# An antibody Fv against a Bacteroidales putative phosphoglycerate mutase

Target, a putative phosphoglycerate mutase from Bacteroidales: MMELILSRHGETLENQQHILQGQLPGTLSPLGIAQAERLAEMLQEETIDNIVSSDLARSYNTAVAVARKHGLTPHPTPLLREMDWGIYTGKRLDDVDWTNLPPSVESLDALFQRAIDFIAYLKKNFSGQRVVAIGHGAFNRAIIAYLNGKKAIDMIDLPIMENTSCLRFTLVDDNQTV

Starting Fv, numbered sequentially along each chain: VH: EVQLQESGPSLVKPSQTLSLTCSVTGDSITNNYWSWIRKFPGNKLEYMGYISFSGGTYYHPSLKSRISITRDTSKNQYYLQLNSVTTEDTATYYCASWSGSVWGAGTTVTVSS VL: DIVLTQSPATLSVTPGDSVSLSCRASQSVNTRLHWYQQKSHESPRLLIKYAKLLQSGIPSRFSGSGSGTDFTLSINSVETEDFGMYFCQQRYNNQFTFGGGTKLEIK

The predicted pose of the binder on its target:
């Protein structure tokens, strides 16, 4: 059993305009830097055993702010990356046609499977720990849908998490019995 | 299964504050965004606003000066306040998940002297 | 502000007929257009998201089409349980607007 605190990286300029960054590194805005510092202060009084981020700069740099307060170094992983937006990268989120995603865009099924794989990664490497994971808007919806027993298509029914907001989950072992 | 239920007064006098409660079961209110919508006599629907994961709010611009949406995470409830009501606020009020996939049964509020 | 105009306001049909309900937006909403059904004394029920994605538990006789400004809800072989109000809603650019509704009634 482990405790997961799921958060989203601090704001980027593209976030203000609802512009999709996909798997580009991204740079925190001045507000995003401030959000990361407030997240670090909010979590400072908690016992945090490890911090996980995506390997994209906007996520890793947010995780560094939290890690500094706990004497930790973030564990980056490509498993926690944002949805690959393919040809939609640089476009507005509101202009995405969910009914006809181009082949260059990561499918909802692939994104959902990656969320399953990410949760399995956490259980394998951080059992018994309290872990902060700094993820991304669309990918965090896939995690939330999975952890709530939803299907892949149901993730589009969820709103995007606000930057540096937190959701908390208790993850049980897959083969845990009485 | 997620279920929502509105509660509050069925009659409010003009110039008073309308206060409604939405009770959520089957999910934590911190796991979604939650909305208030109303239906006027004559079958017109108006989206009023939502409350986010963090408790941040969005309000329809026409209501912005009079509306407040709040929550109590320990009770798994969120609330609507609408100040300075008039007879034009007579409607059936619904709470709903942000996507519109789950709705409460609705509560009819009449504003009259 | 984006205005949604639904037509016709009332549609009278016999069970077994196939029908189309129109929703027109004053400016493009891309595919951010959703359809609801509301029967007497019930809450709204989401039928279709993103113009054409049929929701779980909704009969396959319902379908949606369109993008941009012109959208259609189609019911193939109307059943008696289908009579009621139908609303479109758009969610483009953080605006949340409902159309005025179409009443589907028995002829």
């Amino acid at each position: 059993m482990m405790e997961l605190i799921l958060s989203r990286h601090g704001e980027t300029l593209e976030n203000q305009q609802h512009i999709l960054q996909g798997q580009l590194p991204g740079t925190l805005s001045p507000l995003g830097i401030a959000q990361a510092e407030r997240l670090a202060e909010m979590l400072q009084e908690e016992t945090i055993d490890n911090i996980v981020s995506s390997d994209l700069a906007r996520s890793y740099n947010t995780a560094v702010a939290v890690a500094r307060k706990h004497g930790l170094t973030p564990h980056p992983t490509p498993l926690l990356r944002e949805m690959d937006w393919g040809i939609y990268t640089g476009k507005r989120l509101d202009d995405v046609d969910w009914t006809n995603l181009p082949p260059s865009v990561e499918s909802l099924d692939a994104l959902f499977q990656r969320a399953i794989d990410f949760i399995a990664y956490l259980k394998k490497n951080f059992s018994g720990q309290r872990v902060v994971a700094i993820g991304h808007g669309a990918f965090n919806r896939a995690i939330i849908a999975y952890l709530n027993g939803k299907k892949a298509i149901d993730m589009i029914d969820l709103p995007i998490m606000e930057n540096t907001s937190c959701l908390r989950f208790t993850l049980v072992d897959d083969n845990q019995t009485v | 299964e997620v279920q929502l239920q509105e509660s509050g007064p069925s009659l409010v006098k003009p110039s008073q504050t309308l206060s409604l409660t939405c009770s959520v079961t089957g999910d934590s209110i911190t796991n979604n965004y939650w909305s208030w919508i109303r239906k006027f006599p004559g079958n017109k629907l108006e989206y009023m606003g939502y409350i986010s994961f963090s408790g941040g709010t969005y309000y329809h611009p026409s209501l912005k000066s009079r509306i407040s949406i709040t929550r109590d995470t320990s009770k798994n409830q969120y609330y609507l306040q609408l100040n300075s009501v008039t007879t034009e606020d007579t409607a059936t009020y619904y709470c709903a998940s942000w996507s519109g996939s789950v709705w409460g049964a609705g509560t009819t509020v009449t504003v009259s002297s | 502000d984006i205005v949604l105009t639904q037509s016709p306001a009332t549609l009278s049909v016999t069970p077994g007929d196939s029908v189309s309900l129109s929703c027109r937006a004053s400016q493009s909403v891309n595919t951010r257009l959703h359809w609801y059904q509301q029967k007497s004394h019930e809450s709204p029920r989401l039928l279709i998201k993103y113009a054409k994605l049929l929701q779980s538990g909704i009969p396959s006789r319902f379908s949606g089409s369109g993008s941009g400004t012109d959208f259609t809800l189609s019911i193939n072989s109307v059943e008696t349980e289908d009579f009621g109000m139908y609303f479109c809603q758009q969610r483009y650019n953080n605006q949340f607007t409902f159309g005025g509704g179409t009443k589907l009634e028995i002829k």

All structures and binding outcomes here were computed, and no affinity measurement backs them.

## Around target D157 and P159

The first design carried VH S99P, replacing a CDR-H3 serine that rested against target D157. It was predicted to bind far more weakly than the starting Fv, which remained the working design. No reliable bound structure emerged. Proline lacks a hydroxyl and restricts the backbone, and either change may have disturbed this short loop.

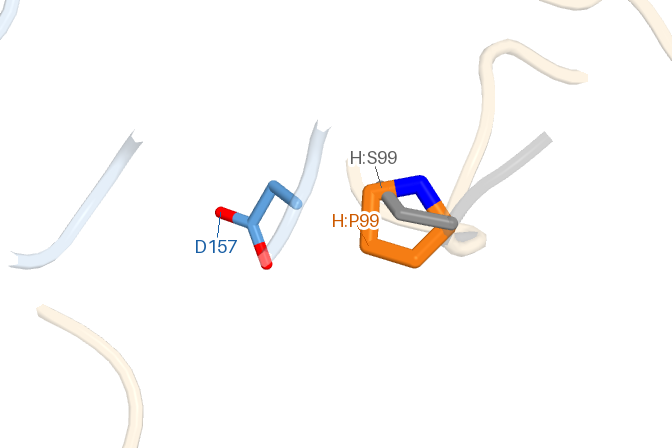
VH S99P overlaid on the earlier pose near target D157, with the old side chain gray, the new one orange and target residues blue. The close-ups each come from a single predicted structure, whose polar contacts are dashed; the discussion ignores those that don't recur across predictions.

VH S99K put lysine at the same site beside target D157. This too scored far below the working design, and its placement on the target was uncertain. Although lysine could in principle pair with aspartate, the two results together suggested a site suited to a small residue with an unconstrained backbone.

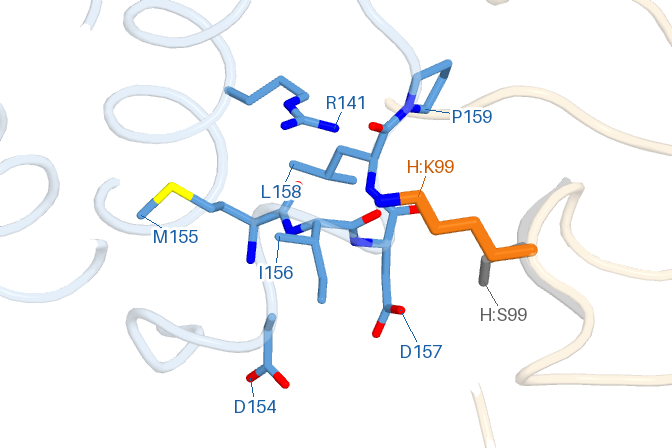
VH S99K overlaid on the earlier pose, with target R141 and D154 through P159.

Next door, VH W98K replaced the tryptophan lying against target P159. The substitution was computed to be strongly unfavorable, with no dependable binding mode. A flat aromatic face fits well against a proline ring, and a flexible, charged chain was probably a poor stand-in.

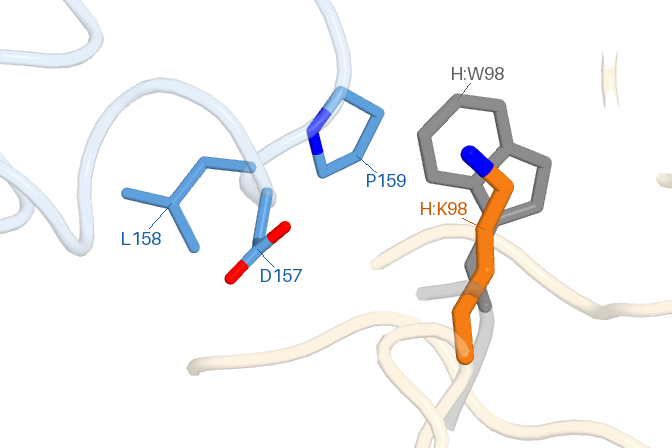
VH W98K with target D157, L158 and P159.

VL K49Y changed a framework lysine that touched target D157 and formed a salt bridge with it. The design was a much poorer predicted binder and could not be placed with confidence. Tyrosine cannot supply the positive charge, so this framework salt bridge was likely important.

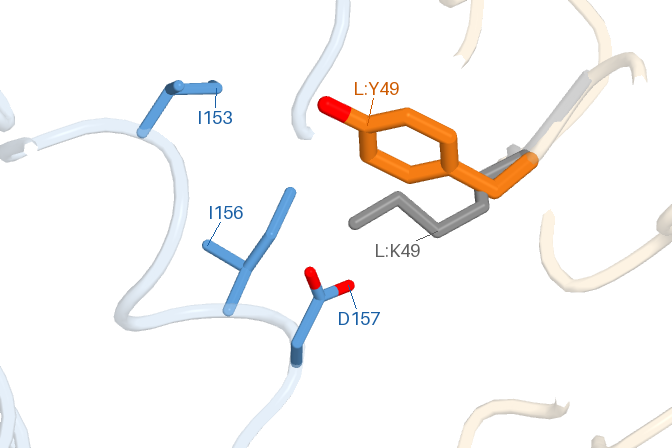
VL K49Y overlaid on the earlier pose, with target I153, I156 and D157.

## CDR-H2 and CDR-L3

In CDR-H2, VH S52I replaced a serine hydrogen-bonded to target E162. Predicted binding fell sharply, and the complex was left ill-defined. Isoleucine would put a branched hydrocarbon beside the carboxylate, probably crowding it while removing a hydrogen-bond donor.

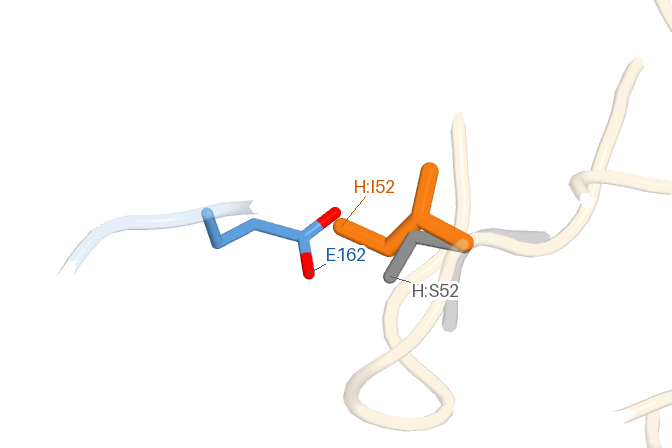
VH S52I with target E162.

The next design combined VH F53D, VL N93L and VL F96Y. VH F53 had lain against target P159, M161 and L167. VL N93 had hydrogen-bonded to target R92 and, through its backbone, to D94, while VL F96 had no consistent target contact. The combination was predicted to bind more tightly and became the working design.

VH D53 hydrogen-bonded to target S165, although it sat near the like charge of E162. VL L93 kept the backbone bond and leaned on target R92 and D94, and neighboring VL Y92 gained a hydrogen bond to R92. VL Y96 made no lasting contact. The new interactions may have outweighed the lost aromatic packing, but no single substitution could be credited.

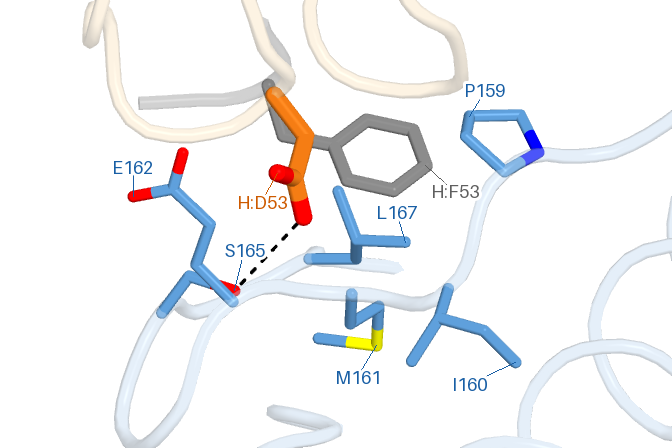
VH F53D with target P159 through E162, S165 and L167.

## The rim of the interface

VH T30I altered a CDR-H1 threonine that only grazed target L167. It scored below the working design and was dropped. Isoleucine made the same marginal contact, so the extra hydrophobicity apparently bought no packing, though the contacts did not explain the decline.

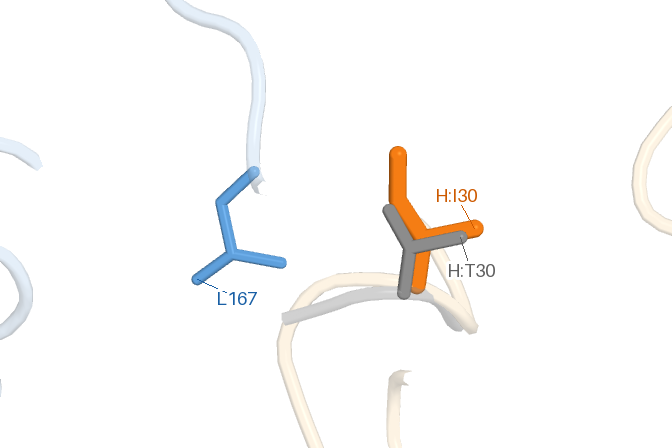
VH T30I with target L167.

VL Q55N shortened a CDR-L2 glutamine that just reached target D157. It was computed to be favorable and was carried into the working design. The asparagine had no persistent contact with the target, leaving the gain without an evident explanation at the interface.

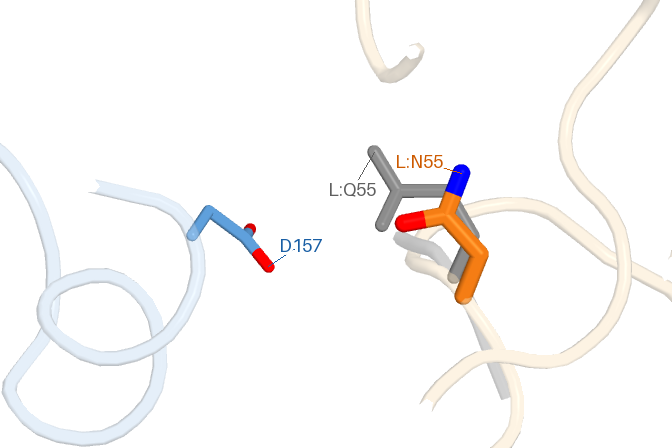
VL Q55N with target D157.

VH T30V, VL L53V and VL Y92F were then made together. VH T30 brushed target L167, and VL L53 sat against target T99. VL Y92 hydrogen-bonded to target R92 and D95 and packed against D94 and D95. This design was predicted to bind much more weakly, and no trustworthy complex was obtained. Losing the tyrosine hydroxyl in such a charged patch was a plausible cause, but either valine could have contributed.

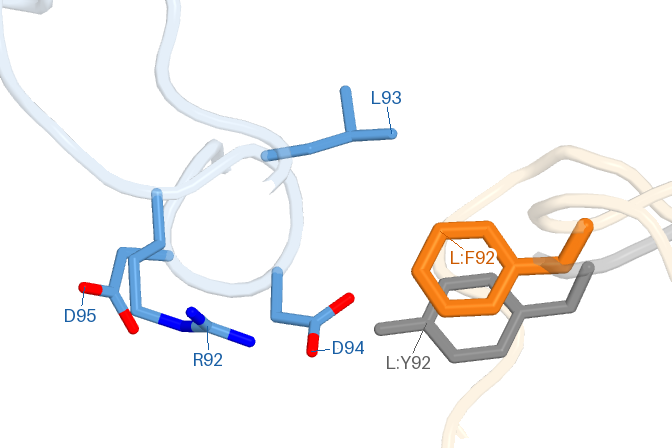
VL Y92F with target R92, L93, D94 and D95.

## CDR-H1 and the VL loops

VH D27F replaced a CDR-H1 aspartate that had no regular contact with the target. The result was a better predicted binder and took over as the working design. VH F27 lay against target N148 and K150. Nearby, VH N31 now packed against target I144 and F169 and hydrogen-bonded to N148. The ring probably extended the interface and helped seat the rest of the loop.

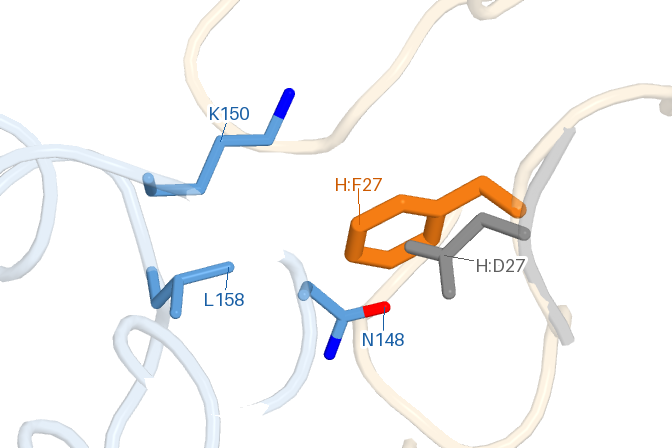
VH D27F with target N148, K150 and L158.

Another design brought together VH N31F, VL Y50P and VL L53M. VH N31 held the contacts just described. VL Y50 lay against target W98 and I156 and hydrogen-bonded to the I156 backbone, and VL L53 touched target T99. The set was computed to be highly unfavorable, with no credible bound arrangement. It removed hydrogen-bonding side chains from both chains and put proline into CDR-L2, but the individual effects could not be separated.

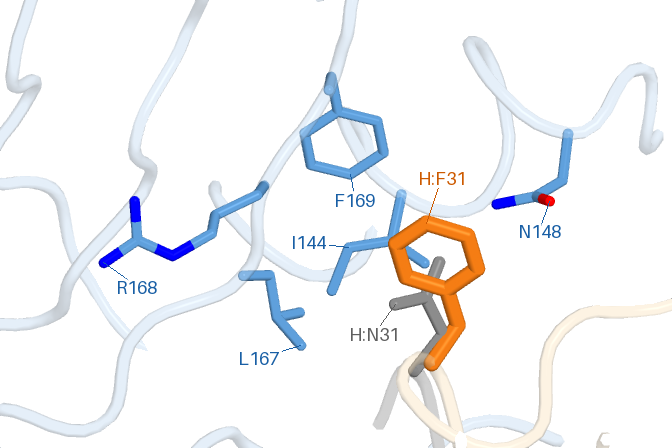
VH N31F with target I144, N148, L167, R168 and F169.

VL L93Y exchanged the leucine that rested on target R92 and D94 and made a backbone hydrogen bond to D94. Predicted binding was weaker than for the working design. The tyrosine held no stable contact, and VL R32 lost its salt bridge to target D94. The ring may have been too bulky for a site that had accommodated asparagine and leucine.

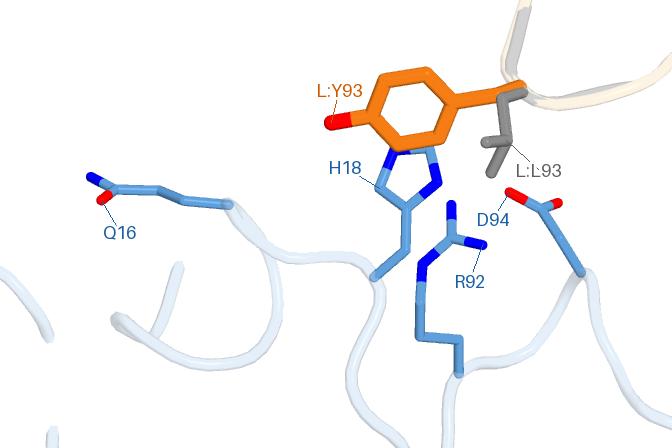
VL L93Y with target Q16, H18, R92 and D94.

VH T30M, VH N31L and VH S54R came as a group. VH T30 skimmed target L167, VH N31 contacted target I144, N148 and F169, and VH S54 touched and hydrogen-bonded to target E162. The design scored below the working design.

VH M30 scarcely reached target C166 and L167. VH L31 packed against target I144, L167 and F169 but lost the bond to N148. VH R54 lay on target E162 and S165 and bonded to the N163 backbone instead of E162, close to the positive charge of target R38. Lost hydrogen bonds or repulsion could each have offset the added packing.

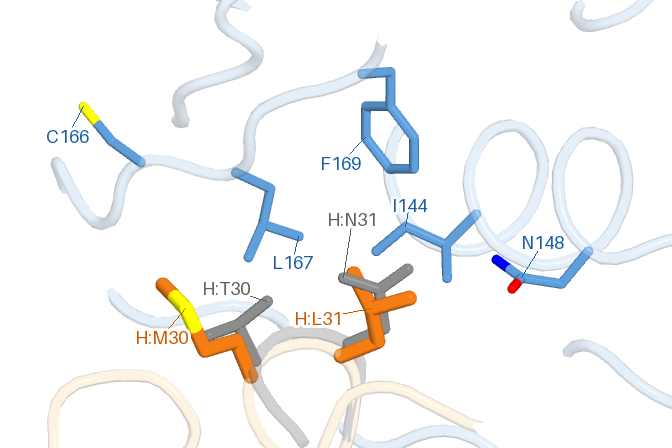
VH N31L and VH T30M with target I144, N148, C166, L167 and F169.

## CDR-H1 beside target P159

VH Y33M replaced a tyrosine that lay against target P159 and hydrogen-bonded to the I160 backbone. It was a far poorer predicted binder. Methionine still touched P159, but the hydrogen bond disappeared, as did the packing of VH S52 on target E162 and of VH D53 on target M161. The tyrosine seemed to anchor this stretch and help position CDR-H2.

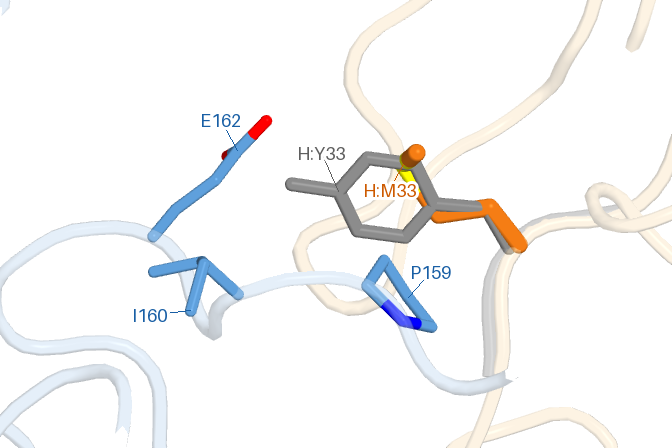
VH Y33M with target P159, I160 and E162.

VH N32A trimmed an asparagine that made only glancing contact with target L158 and P159. It scored far below the working design. Alanine had no sustained contact, VH N31 came away from target I144 and F169, and VH D53 lost a hydrogen bond to the target E162 backbone. The asparagine probably supported the shape of the loops more than it gripped the target.

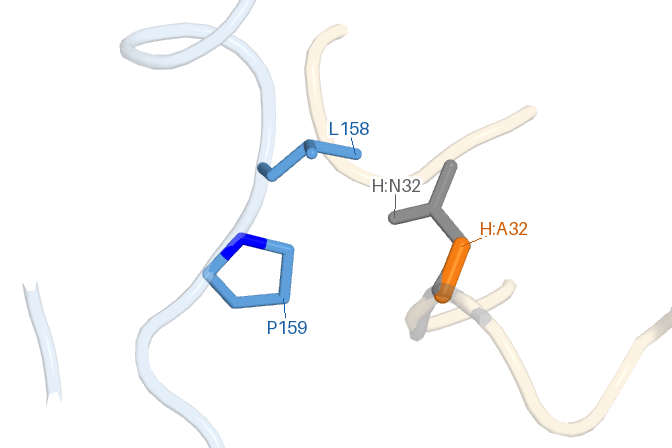
VH N32A with target L158 and P159.

## The final design and the target's preferences

The best design carried VH D27F and F53D with VL Q55N, N93L and F96Y. It had a confidently modelled interface and was predicted to bind far more tightly than the starting Fv.

Final sequence: VH: EVQLQESGPSLVKPSQTLSLTCSVTGFSITNNYWSWIRKFPGNKLEYMGYISDSGGTYYHPSLKSRISITRDTSKNQYYLQLNSVTTEDTATYYCASWSGSVWGAGTTVTVSS VL: DIVLTQSPATLSVTPGDSVSLSCRASQSVNTRLHWYQQKSHESPRLLIKYAKLLNSGIPSRFSGSGSGTDFTLSINSVETEDFGMYFCQQRYLNQYTFGGGTKLEIK

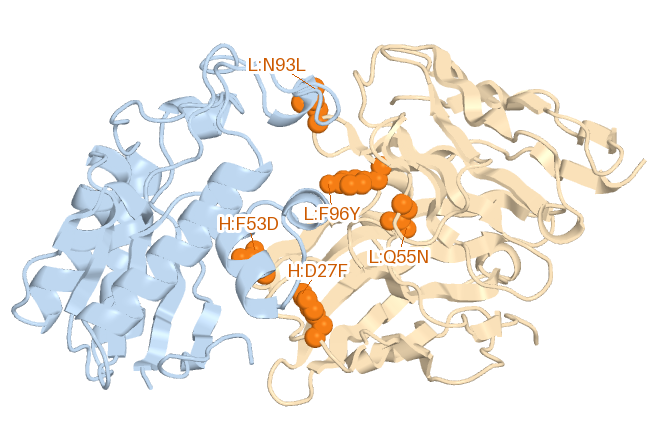
The final complex, with the target pale blue, the binder pale orange and side chains that differ from the start as orange spheres.

The predictions favored aromatics at VH 33 and 98 around target P159, with the tyrosine hydroxyl available to the I160 backbone. Target D157 was best served by lysine at VL 49 and serine at VH 99, and target E162 by a small hydrogen-bond donor at VH 52. At the edge, phenylalanine at VH 27 reached target N148 and K150, while asparagine at VH 32 appeared to support the loop.

The favored model also held target R92 through V96 with VL R32, Y92 and L93, and made hydrogen bonds through VH N31, D53 and S54 and VL Y50. Evidence for these was less direct, since most changed only in combinations and VL R32 was never varied.

The predictions argued against proline or lysine at VH 99, an aromatic ring at VL 93, extra hydrophobicity at VH 30, and trading away established hydrogen bonds or salt bridges for nonpolar bulk alone.